Designing a minibinder for a Cytophagaceae DUF4468 protein

The target is a DUF4468 domain-containing protein from Cytophagaceae, and this sequence may be just one domain of it: MKFITCILLMMSLATVEGLAQSHPTVSVVRMQTLLQQTSDTAKVYVPEKQYAVQINQWIIPLDETTLMDWKKQDGAYAVQFFLQKGTAITMEQDPGFRRAYGEVKLASKQACQEFIRLFDRLRVERKRS

The site spans several strands, nearby loops and a helix. The binder has 63 residues, forming a long N-terminal loop and two helices, and starts as: EEEEDDDPGTGEGYPEISDAQLRQMARDALPGLSEKEQRDLLRFVRRFMRRQAIRRELAAAAQ

All structures and outcomes here are computed, and none has been checked by experiment.

At the start, the binder's helices cover target Leu67, Phe82 and Tyr101, while its acidic loop lies near target Lys72 and Lys109. Each candidate edits the best binder so far, the working design, and is compared with it.

The first candidate is D40F. Binder Asp40, in the second helix, rests against target Tyr101, close to the like-charged Glu103. The edit is predicted to destabilize the complex and is dropped. No reliable binding geometry emerges. Phenylalanine removes a possible repulsion, but may be too bulky for this partly polar spot.

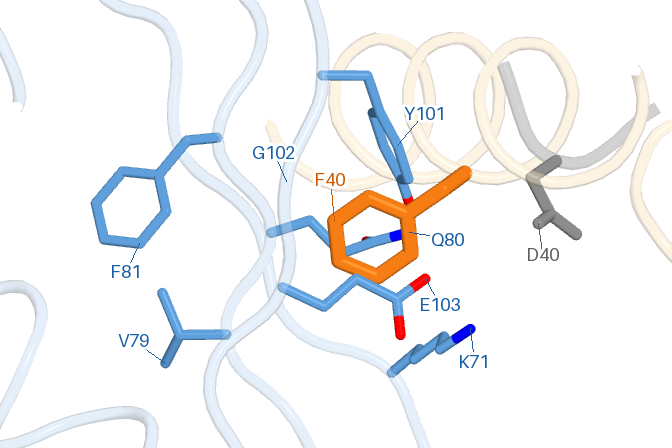
D40F laid onto the earlier pose, with the old side chain gray, the new one orange, and target residues including Tyr101 and Glu103 blue. Only one of the repeated predictions is pictured each time, with dashes for its possible hydrogen bonds; the discussion ignores those that don't recur across predictions.

Next come I17F and A26L. Binder Ile17, in the loop, touches target Leu67, and binder Ala26, in the first helix, grazes target Phe82. The prediction is a less stable complex, with the binder's placement uncertain. Both edits add bulk, so crowding is plausible, though either could be responsible.

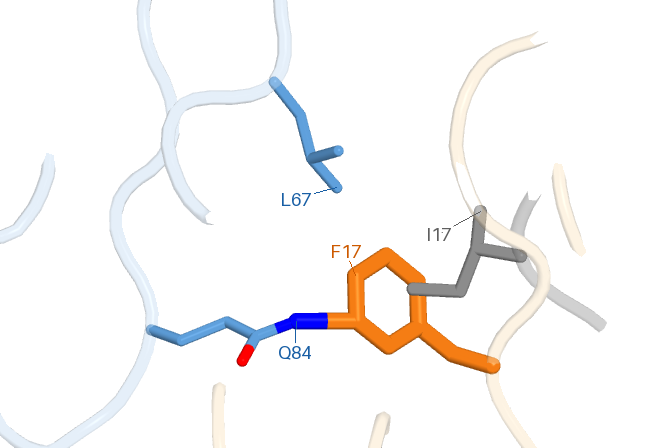
I17F beside target Leu67 and Gln84.

L41W and F44H change the second helix. Binder Leu41 meets target Phe82, while binder Phe44 nestles among target Leu67, Met68, Asp69, Gln80, Phe82 and Tyr101. Together the edits are predicted to destabilize the complex, leaving no dependable contacts to inspect. Histidine may fill that space poorly, or tryptophan may crowd it.

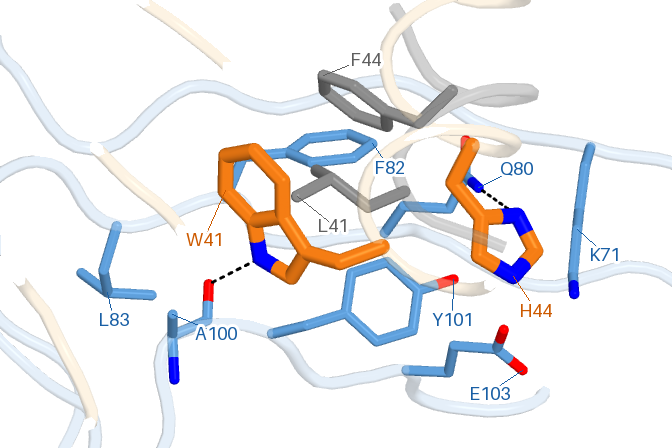
F44H and L41W near target Gln80, Phe82 and Tyr101.

Another candidate combines I17L with M25F. Binder Ile17 and Met25 share target Leu67, and the methionine, in the first helix, also reaches target Phe82 and Gln84. The modelled complex is destabilized and the binder finds no clear position. Both replacements are hydrophobic, which suggests that shape matters too.

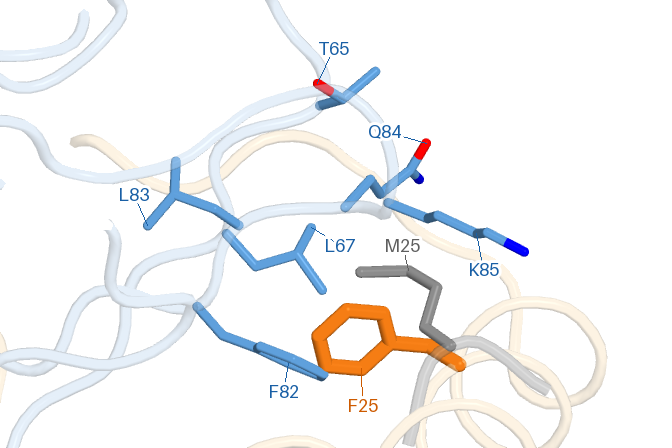
M25F laid onto the earlier pose, near target Leu67, Phe82 and Gln84.

L22Y replaces a first-helix leucine that lies against target Phe82. It is predicted to destabilize the complex. There is no trustworthy structure to explain why, but a rigid ring with a hydroxyl may fit poorly where leucine sits.

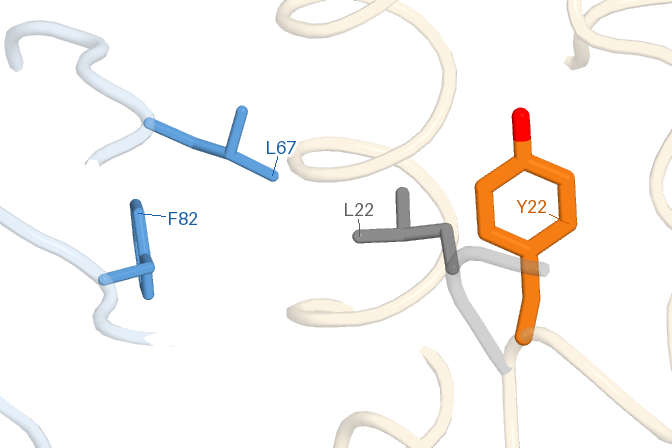
L22Y beside target Leu67 and Phe82.

D5A trims a loop aspartate that contacts target Trp70. Predicted stability is about the same, so the edit is not kept. Binder Ala5 only brushes target Lys109. Elsewhere, packing gained by binder Leu33, Leu41 and Val45 may offset that lost by binder Glu3 and Ala29.

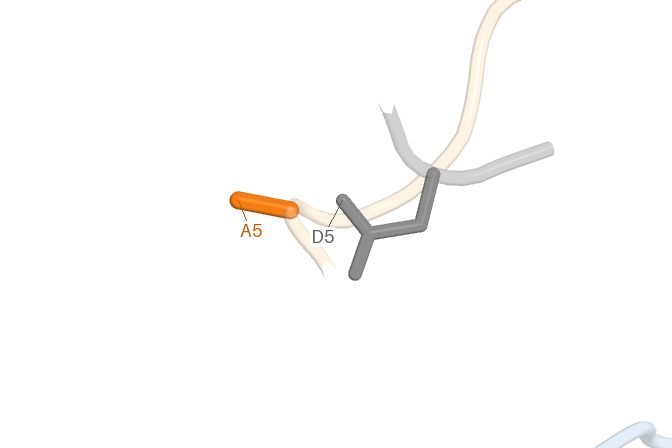
D5A with the old binder laid onto the new pose and no target residue close enough to draw.

D7N neutralizes a loop aspartate that forms a salt bridge with target Lys109. The complex is predicted to be about as stable as before, and the starting sequence remains the working design. The binder shifts, its Asn7 skims target Trp70, and its second helix gains packing on target Phe82 and Tyr101, perhaps compensating for the bridge and other lost contacts.

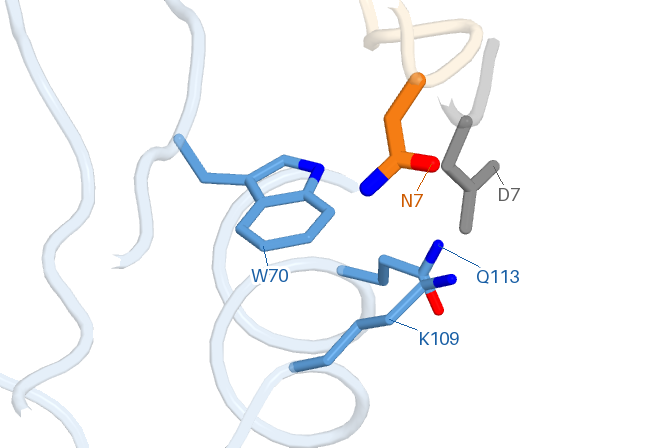
D7N near target Trp70, Lys109 and Gln113.

P15I, M25R and I54A arrive together. Binder Pro15, in the loop, grazes target Glu64, binder Met25 lies on target Leu67, Phe82 and Gln84, and binder Ile54, in the second helix, has no lasting contact. This candidate is predicted to stabilize the complex greatly and becomes the working design.

Binder Ile15 now packs against target Glu64, Leu67 and Arg123. Binder Arg25 retains methionine's partners and adds hydrogen bonds to the backbone of target Thr65 and Phe82, while binder Tyr14 and Ala26 also gain packing. Arginine probably suits this spot because its hydrocarbon stem can pack while its tip donates hydrogen bonds, but no single edit can be credited.

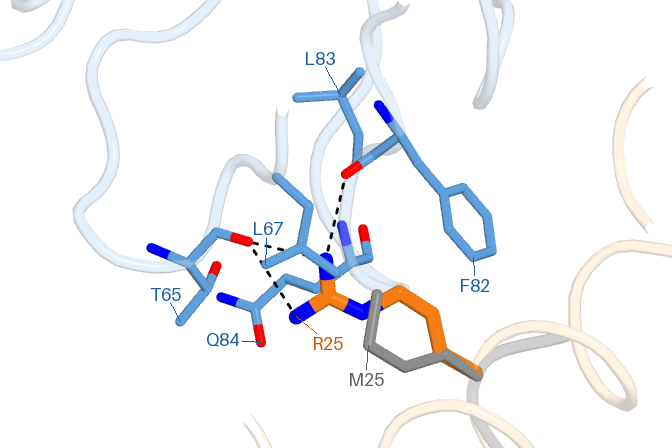
M25R among target Thr65, Leu67, Phe82, Leu83 and Gln84.

F44R replaces the binder ring that now touches target Met68, Asp69, Gln80, Phe82 and Tyr101. A large destabilization is predicted, with no settled binding mode. Although target Asp69 offers an opposite charge, arginine probably cannot reproduce the ring's nonpolar packing.

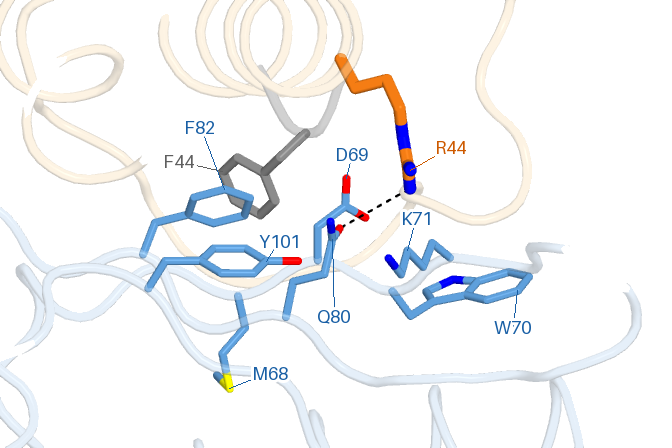
F44R near target Asp69, Gln80, Phe82 and Tyr101.

The next candidate carries Y14I, R43E and F44W. Binder Tyr14, in the loop, contacts target Asp69 and Ile116, binder Arg43 brushes target Gln73, and binder Phe44 sits against target Phe82 and Tyr101. These edits are predicted to destabilize the complex severely, and the binder cannot be placed reliably. Tryptophan may be too large, though the lost tyrosine or the charge reversal could also matter.

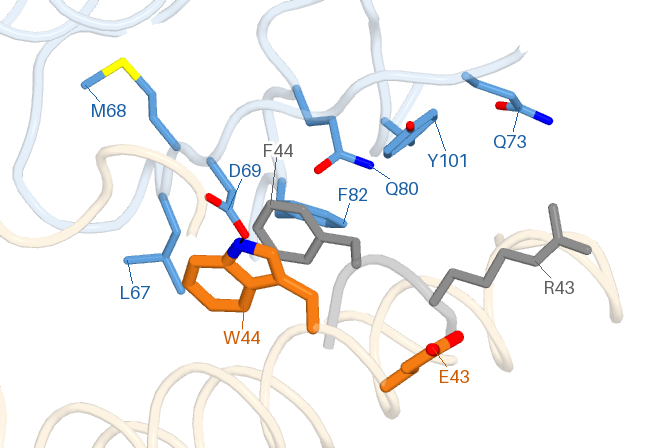
F44W and R43E near target Gln73, Phe82 and Tyr101.

Q21R alters a first-helix glutamine with no persistent target contact. It is predicted to stabilize the complex and joins the working design. Binder Arg21 makes no steady contact either, and binder Arg25 loses its packing on target Leu83, so the contacts do not explain the gain.

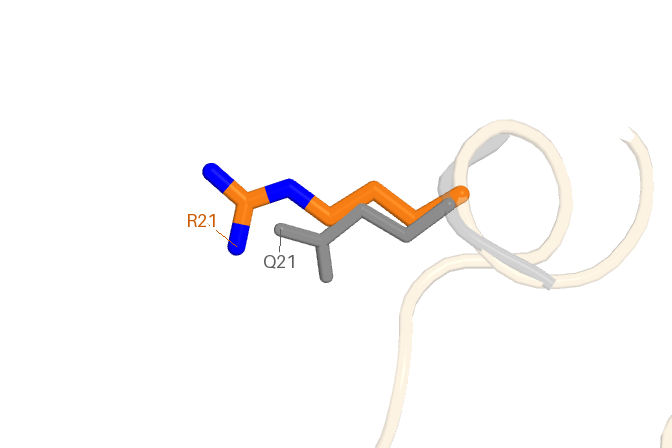
Q21R, with no target residue close enough to draw.

L22I, A26L and F44R change binder residues that all touch target Phe82. The predicted complex is strongly destabilized, with no convincing arrangement. F44R alone has a similar effect earlier, so it may be enough to account for this one.

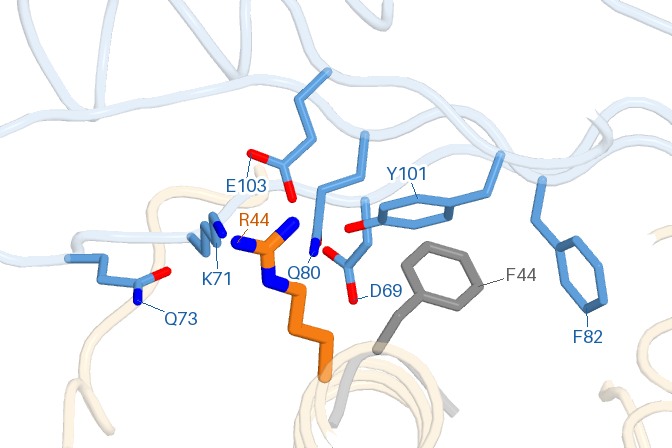
F44R laid onto the earlier pose, near target Asp69, Phe82 and Tyr101.

E1D comes with D19N. Binder Glu1 hydrogen-bonds through its backbone to target Asp74, while binder Asp19, in the first helix, has no regular partner on the target. Predicted stability is essentially unchanged, and neither edit is kept. Binder Asp1 preserves the backbone-to-backbone bond, which plausibly needs no particular side chain.

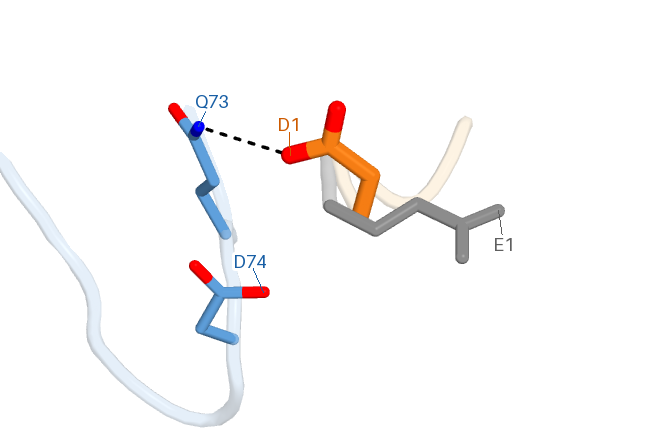
E1D beside target Gln73 and Asp74.

L41F enlarges a binder leucine now touching target Phe82 and Tyr101. The edit is predicted to destabilize the complex. The new ring keeps target Phe82, but binder positions 40, 41 and 44 all lose target Tyr101, suggesting that extra bulk pushes this stretch of helix away.

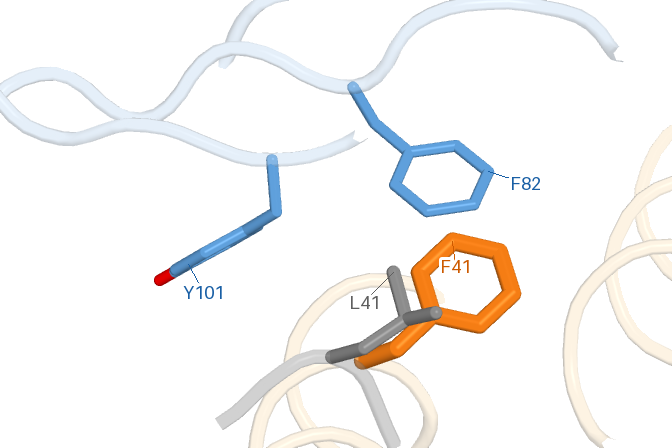
L41F beside target Phe82 and Tyr101.

E1D is then paired with A53P. Binder Glu1 bonds to target Asp74, and binder Ala53, late in the second helix, makes no steady contact. Destabilization is predicted, so the pair is dropped. Neither new residue engages the target, binder Glu3 loses its salt bridge to target Lys72, and binder Tyr14 loses its packing. A loosened loop may outweigh gains such as a bridge from binder Asp40 to target Lys71.

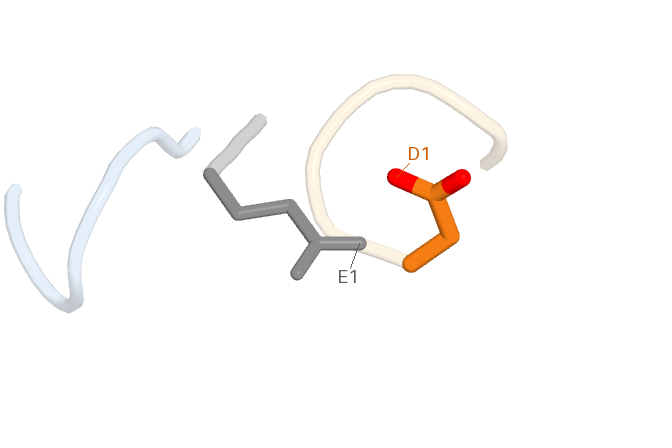
E1D with the old binder laid onto the new pose and no target residue within drawing range.

Another pairing is E37D with A53P. Binder Glu37, in the second helix, forms a salt bridge with target Arg99, while binder Ala53 has no target partner. The pair is predicted to stabilize the complex, and both edits enter the working design. Neither new residue holds a contact, but binder Arg55 gains a salt bridge to target Asp69, and binder Asp7 a backbone hydrogen bond to target Gln113. Proline might reshape the helix end, yet its opposite outcome alongside E1D cautions against crediting it alone.

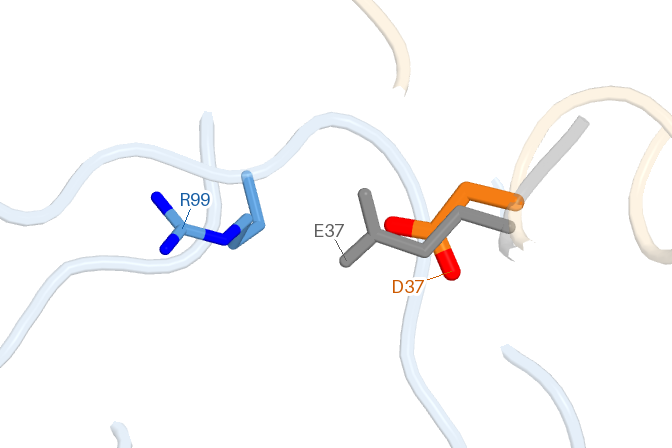
E37D near target Arg99.

R55K swaps the second-helix arginine that bridges to target Asp69. The edit is predicted to destabilize the complex sharply and is discarded. Binder Lys55 has no stable contact, and binder Glu1 and Glu3 lose backbone bonds to target Asp74 and Lys72. Lysine keeps the charge, so arginine's reach and forked tip probably matter.

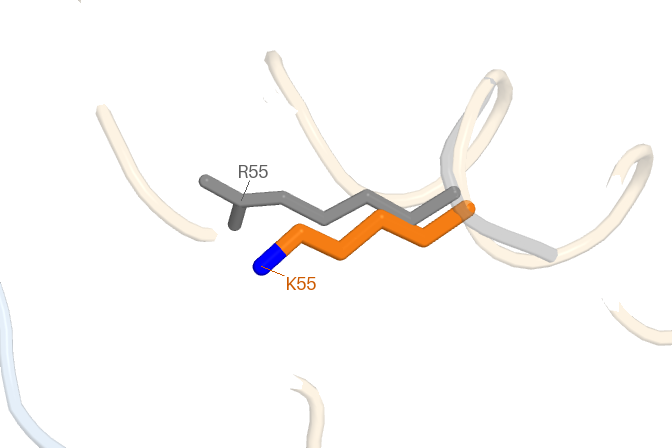
R55K with the old binder laid onto the new pose and no target residue near enough to show.

The best design carries P15I, Q21R, M25R, E37D, A53P and I54A, and is predicted to form a far more stable complex than the start: EEEEDDDPGTGEGYIEISDARLRQRARDALPGLSEKDQRDLLRFVRRFMRRQPARRELAAAAQ

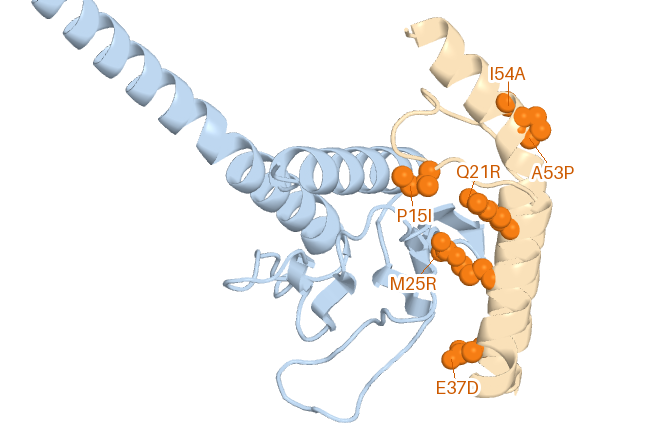
The final complex, with the target pale blue, the binder pale orange and side chains that differ from the start as orange spheres.

The predictions favor a closely fitted nonpolar core over target Leu67, Phe82 and Tyr101, with phenylalanine at binder position 44, leucines at 22 and 41, and isoleucine at 17. Binder Ile15 and Arg25, introduced together, extend that packing, and the arginine also bonds to the target's backbone. Around the core, the favored design has binder Arg51 and Arg55 facing target Asp69, and an acidic loop running past target Lys72 and Lys109, although the starting design tolerates losing either Asp5 or Asp7.

On the binder, the predictions argue against aromatic replacements at positions 22, 40 and 41, against replacing Phe44, and against lysine at 55. Matching charge or hydrophobicity appears insufficient at these positions without the fitting size and shape.